# Substitutions in a minibinder against the UmuD subunit of DNA polymerase V

The target is the autoproteolytic subunit of the bacterial translesion error-prone DNA polymerase V.

Target sequence: MSKKLTVTHIVSYDEGTEQKFPMYGNKLSAGFPSPADDFLDKKIDLNEHLIKHPAATFFIRVEGDSMIHAGIFSGDTLIVDRSLQAANGKVVVAVLNGEFLVKRLKKIRNKIFLEAENPKYDPIEITESTPFEIWGVVTTVIHPL

Starting binder sequence: MKIELLEEEDDYVIVEYDGEIYKLYKNIGSTNKYTLPVVDENDKLKKVIRFKIENDKVILLPQ

This is the structural model for those sequences.
């Protein structure tokens, strides 16, 4: 049964852990860099790379198919930043009808829409009478293969 | 179903709901509205509750 993309699990980011991995074409390594390394690739800490505002960052698990054309699939994990402004065109976690929904925010003239990335779902127009909140901005999709 | 206000600071509140304590930051663009994502022990989302704080009181918002 098709259903709109909703949040199933939510976890706040915990800053207590650092891990660094090679960015490209190198061995995965957690060891100390050696002064004798001749072909040192730049290492990346995924938390540092992906998490710009740690105290405002949450991880959510999602289910549903309303955002598949944005590359968000059921079972994915999303990184959400609650400190970002929800500008036009951002993918957001919205509170609507007591649920967390993942939608693309569209601001056209004086109107606000929550749009799916799937033609099976119609846009939702937000009016002044709609009980609506933007909870956070989605910055990253983690899609397991 | 009762949210109790334990602490109110400039940018967050501490509330108790169903025996659990939550630290909640204000909703984006709001001065007094909050969203409580109620989770179980496995971080599974059970419900979302919107509320506001006025005059040191918790007031539920339309859900």
């Amino acid at each position: 049964m098709s259903k709109k993309l909703t949040v199933t699990h939510i976890v706040s980011y915990d800053e207590g852990t650092e891990q660094k991995f090679p960015m490209y074409g190198n061995k995965l390594s957690a060891g100390f860099p050696s002064p004798a390394d001749d072909f040192l690739d730049k290492k990346i800490d995924l938390n540092e790379h992906l998490i710009k505002h740690p105290a405002a960052t949450f991880f959510i698990r999602v289910e549903g198919d309303s955002m598949i054309h944005a590359g968000i699939f059921s079972g994915d994990t999303l990184i959400v930043d609650r400190s970002l402004q929800a500008a036009n065109g951002k993918v957001v976690v919205a509170v609507l009808n007591g649920e967390f929904l993942v939608k693309r925010l569209k601001k056209i003239r004086n109107k606000i829409f929550l749009e799916a990335e799937n033609p099976k779902y119609d846009p939702i127009e937000i009016t002044e009478s709609t009980p609506f909140e933007i909870w956070g901005v989605v910055t990253t999709v983690i899609h397991p293969l | 179903m009762k949210i109790e206000l334990l602490e109110e600071e400039d940018d967050y509140v501490i509330v108790e709901y169903d025996g659990e304590i939550y630290k909640l930051y204000k909703n984006i663009g709001s001065t007094n509205k909050y969203t409580l994502p109620v989770v179980d022990e496995n971080d599974k989302l059970k419900k979302v509750i919107r509320f506001k704080i006025e005059n040191d009181k918790v007031i539920l918002l339309p859900q």

All structures here are models, and every statement about binding is a prediction drawn from them rather than a measurement.

## Around target E133 and F100

The first candidate, K33R, outperforms the starting binder in silico. Binder K33 forms a salt bridge with target E133, and arginine keeps it while also lying against the glutamate, probably helped by its broad guanidinium group. Binder I28 gains a backbone hydrogen bond with target I134 as well. K33R becomes the working design.

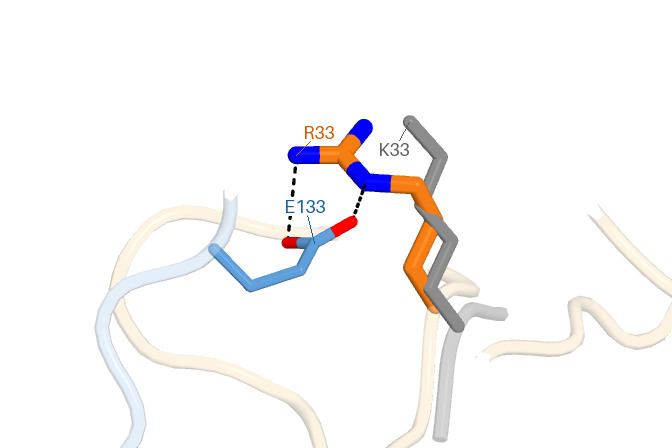
K33R beside target E133, with the old side chain in gray, the new one in orange and target residues in blue. These views use one predicted model apiece and draw its polar contacts as dashes; the description keeps to bonds found in a majority of the models.

With V48K, computed binding goes down sharply. Binder V48, on the fifth strand, rests against target V95 and F100, whereas the lysine candidate cannot be placed reliably on the target. A long, charged side chain is likely a poor fit for this hydrophobic patch, so valine stays.

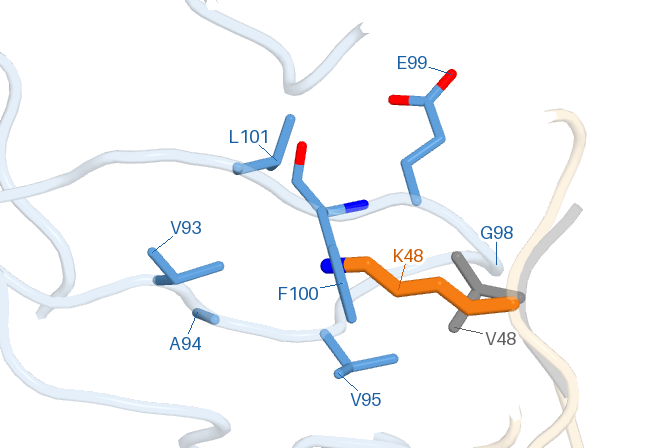
V48K laid onto the earlier design's pose, near target V95, G98, E99 and F100.

## The target's N-terminal strand and the E133 edge

D43N+L45F is predicted to diminish binding and is dropped. These binder loop residues hydrogen-bond, backbone to backbone, with target I10 and T8 respectively, and both bonds survive. Asparagine also touches target V11 as aspartate does. The visible change is at 45: leucine contacts target V7, I10 and F100, while phenylalanine trades V7 for T8. The rigid ring may fit less well, but the lost charge at 43 could also matter.

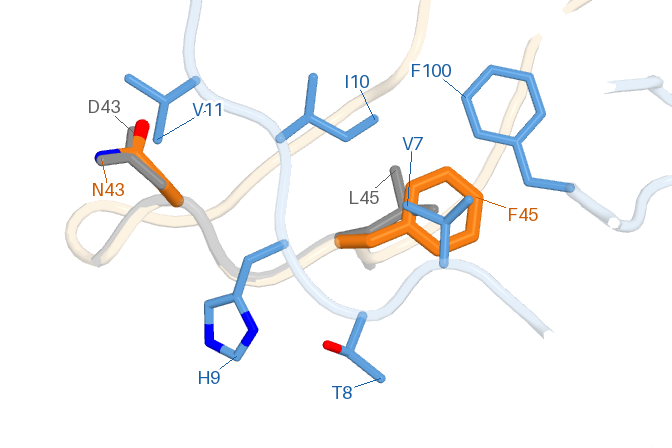
D43N+L45F alongside target V7, T8, I10, V11 and F100.

N42F+R50H also underperforms in silico, and its binding mode is uncertain. In the working design, binder N42 only grazes target H9, but R50 lies across target V95, P131 and E133 and forms a salt bridge with the last. Histidine is shorter and mostly uncharged, which makes it the likelier culprit, though the pair does not separate the two effects. Neither is kept.

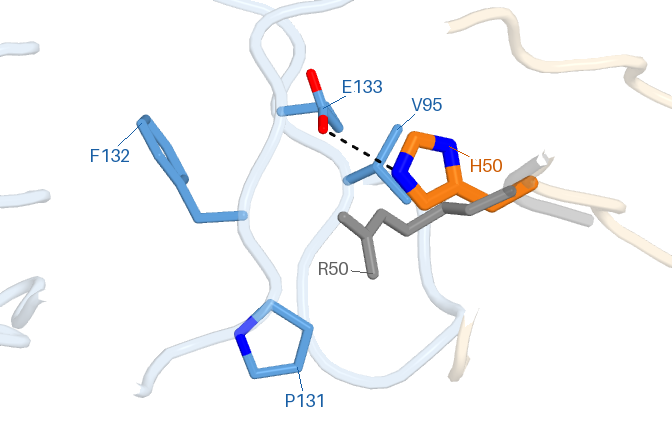
R50H near target V95, P131, F132 and E133.

Computed binding falls steeply with D43M+L45G, and no dependable complex emerges. Glycine removes the binder side chain that covers target V7, I10 and F100, and may loosen the backbone that pairs with target T8. Methionine meanwhile replaces the aspartate beside target I10 and V11. Either could contribute, and both are discarded.

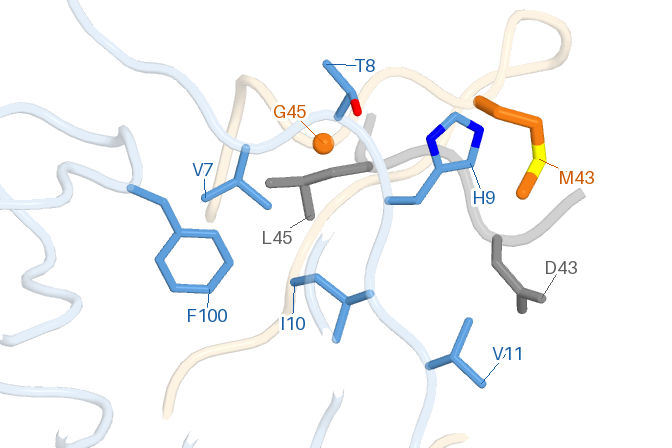
D43M+L45G with target V7, T8, I10, V11 and F100.

R33W underperforms the working design in silico. The salt bridge to target E133 disappears, and tryptophan finds no stable partner. Nearby contacts shift too: binder I28 leaves target I134 and W135 for S83, while binder N27 and T35 gain hydrogen bonds to target R82 and E133 respectively. These apparently do not make up for the losses, so arginine remains.

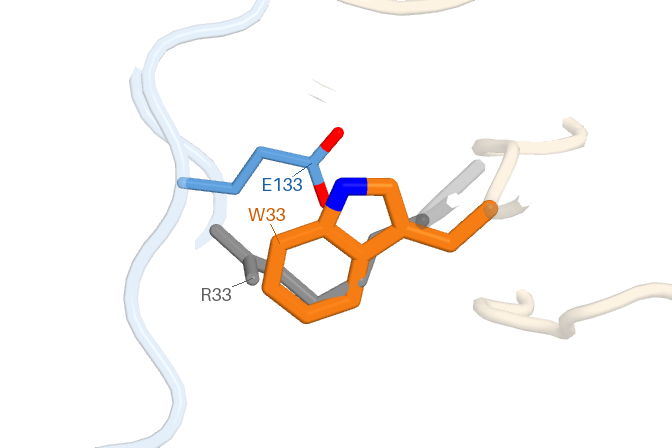
R33W next to target E133.

## The binder's C-terminus and the surface around target F100

Q63S leaves computed binding about the same. The binder's last residue, Q63, makes backbone hydrogen bonds with target N97 and G98, while serine only brushes those residues and target P131. This terminal attachment seems to contribute little, and the working design is unchanged.

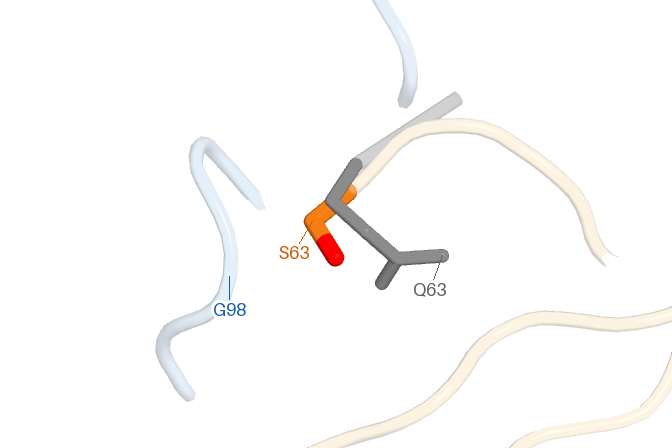
Q63S near target G98.

K26W+L45Q is predicted to diminish binding greatly, leaving no trustworthy pose. Binder K26 has only marginal contact with target R82, whereas L45 sits among target V7, I10 and F100. A polar amide is plausibly unwelcome there, although the bulky tryptophan may share the blame. The pair is set aside.

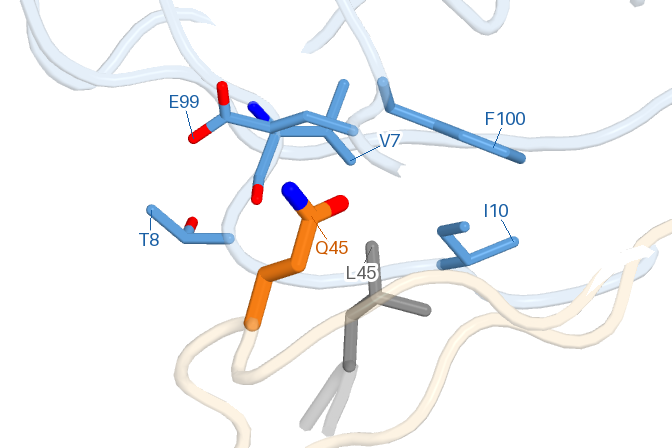
L45Q among target V7, T8, I10, E99 and F100.

For T35R, computed binding goes down by a wide margin. Binder T35, on the fourth strand, nestles against target V95, F100 and W135. The arginine candidate has no well-defined placement, presumably because this snug, nonpolar site accommodates neither its length nor its charge. Threonine is retained.

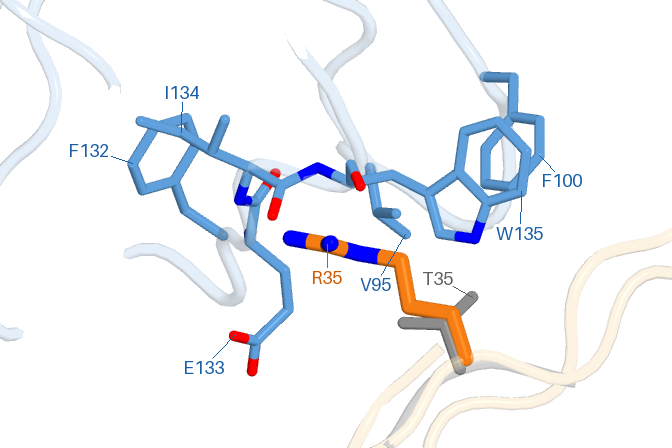
T35R laid onto the earlier design's pose, among target V95, F100, E133 and W135.

## Near target R82 and across the central strands

Y25F+K46L is predicted to boost binding. On the binder's third strand, Y25 offers a backbone hydrogen bond to target R82. Phenylalanine preserves it and adds contact with target A55, A56 and F58, perhaps because a ring without a hydroxyl settles more easily against nonpolar groups. Binder residue 46 makes no lasting target contact as lysine or leucine. The contacts thus point to Y25F, but an indirect effect of K46L cannot be excluded. Both join K33R in the working design.

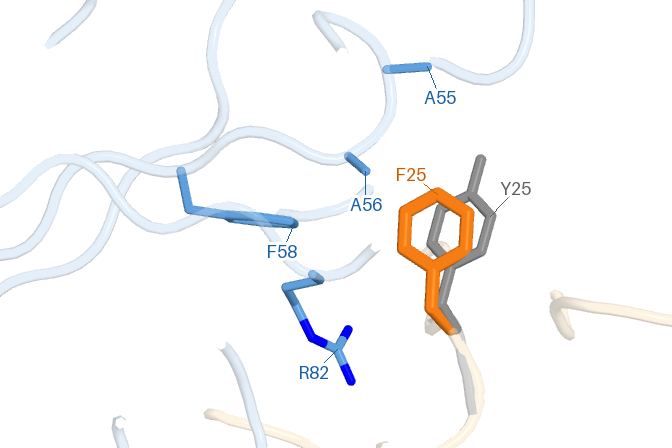
Y25F with target A55, A56, F58 and R82, the old binder laid onto the new pose.

P37A underperforms badly in silico. Binder P37, on the fourth strand, touches both target I10 and F100, but alanine reaches only F100. Binder T35 also loses target V95, and binder I28 its backbone bond to target I134. The proline ring probably both fills space and holds the local backbone in shape, and it stays.

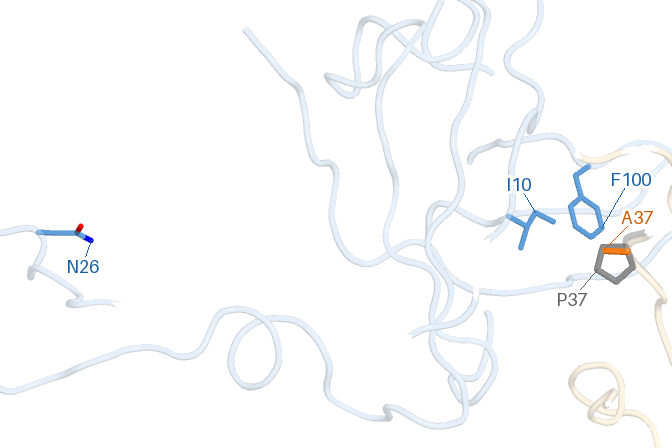
P37A near target I10, N26 and F100.

E41Q makes no appreciable difference to computed binding. This binder loop position has no consistent target contact with or without its charge, and binder F25 slipping away from target A56 carries no evident cost. The substitution is not adopted.

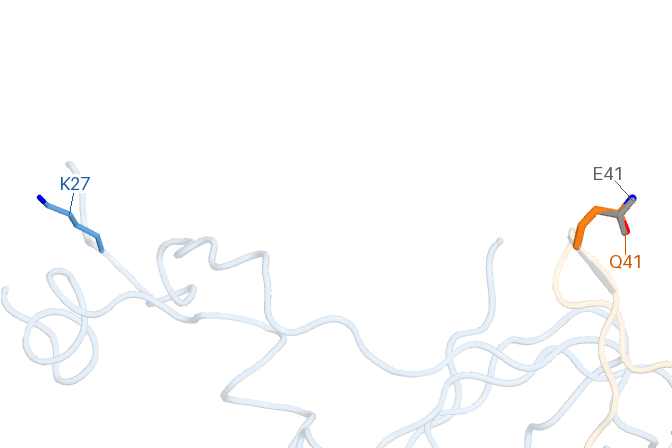
E41Q with target K27.

With L24E, computed binding goes up substantially. Binder L24, on the third strand, scarcely reaches target R82. Glutamate forms a salt bridge with that arginine and a hydrogen bond with target W135, so the gain likely comes from giving these polar groups a complementary partner. Binder T35 adds a backbone hydrogen bond to target W135, binder P37 comes against the same tryptophan, and binder I28 reaches target Q85. In exchange, binder L45 loses target F100 and binder V48 loses target V95. L24E is carried forward.

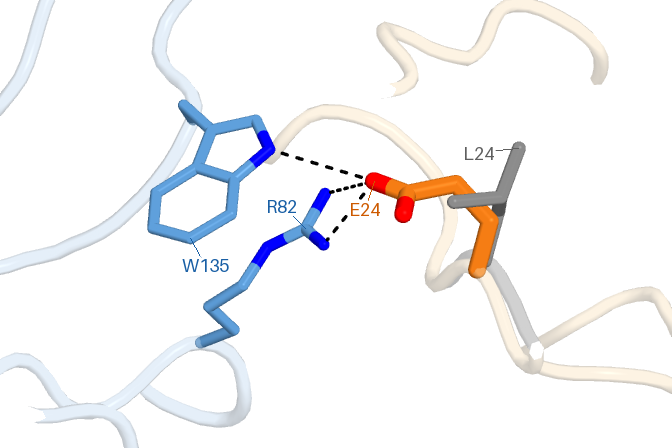
L24E beside target R82 and W135.

## The rim of the interface

Q63N performs about as well as the working design in silico. Binder Q63's backbone hydrogen bond to target G98 gives way to simple contact with that glycine. As with serine, the terminus appears tolerant, and glutamine is left in place.

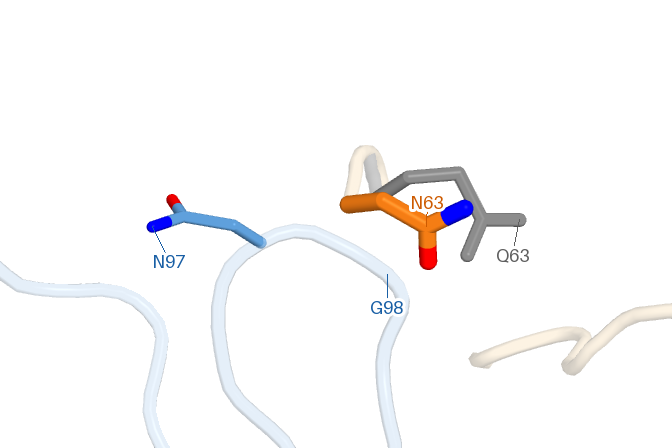
Q63N near target N97 and G98.

R33Y is predicted to diminish binding. Tyrosine still lies against target E133 but cannot form the salt bridge, and binder R50 loses its close packing with that glutamate. Binder I28 picks up target R82, evidently without compensating. Together with the tryptophan result, this suggests that position 33 needs charge more than bulk, so R33 stays.

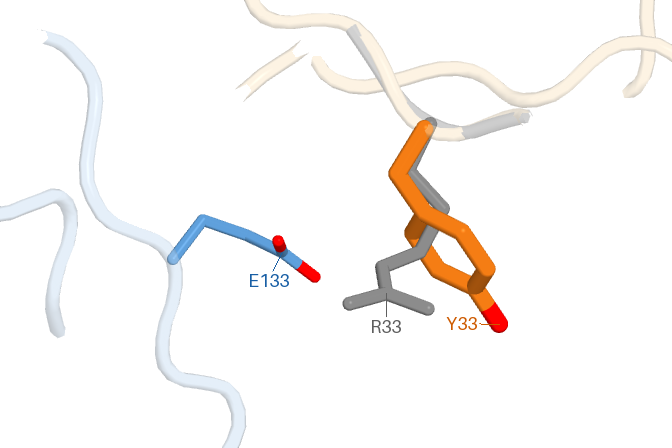
R33Y against target E133.

Computed binding holds roughly steady with K26R. Lysine and arginine at this binder loop position both make only glancing contact with target R82. Binder Q63 loses its backbone bond to target G98, again with little apparent consequence. The working design keeps K26.

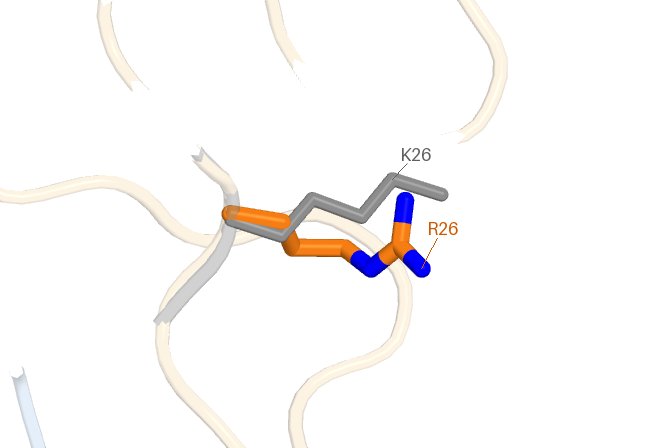
K26R, with no target residue close enough to be drawn.

R33V+K44F underperforms heavily in silico and is not kept. Valine touches target E133 without a salt bridge, binder R50 no longer lies snugly against that glutamate, and binder Q63 swaps its hydrogen bond to target G98 for plain contact. In the binder loop, phenylalanine keeps K44's contact with target H9 and adds T8. The lost charge at 33 fits the earlier results, but K44F may account for part of this larger drop.

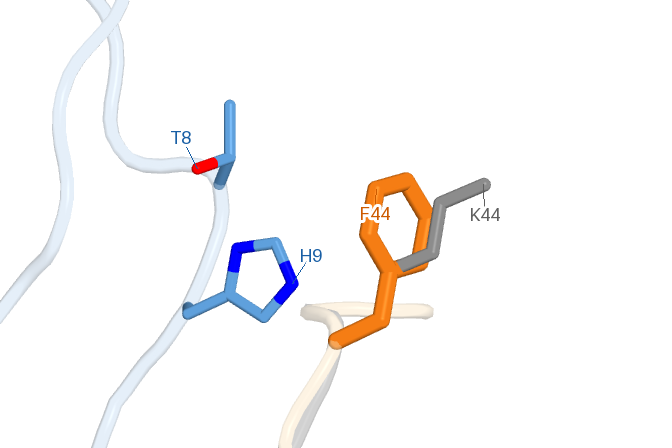
K44F beside target T8 and H9.

## The whole interface

The best design is K33R+Y25F+K46L+L24E, which is predicted to bind far better than the starting binder and has a confidently modelled interface.

Final binder sequence: MKIELLEEEDDYVIVEYDGEIYKEFKNIGSTNRYTLPVVDENDKLLKVIRFKIENDKVILLPQ

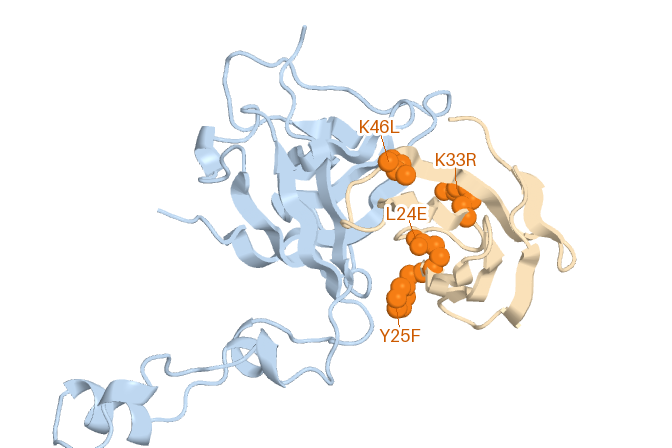
The final complex, with the target in pale blue, the binder in pale orange and the side chains that differ from the start as orange spheres.

The predictions favor a compact, largely nonpolar center flanked by complementary charges. At the center, binder T35, P37 and V48 together cover target I10, V95, F100 and W135. Long, charged side chains at 35 or 48 are strongly disfavored, as is trimming P37 to alanine.

Among the charges, target R82 and W135 favor glutamate at binder position 24, and target E133 favors a positive residue at 33, arginine over lysine and over aromatic rings. Binder R50 also pairs with target E133 and looks worth keeping, although it is only changed alongside another residue. Phenylalanine at binder 25 suits target A55, A56 and F58, with the caveat that its gain is shared with K46L.

Backbone hydrogen bonds tie binder I28 to target I134, and binder D43 and L45 to target I10 and T8. Leucine remains the safest choice at 45, since every paired substitution replacing it lowers computed binding. Binder positions 26, 41 and 63 tolerate the modest single substitutions tried but offer no predicted gain.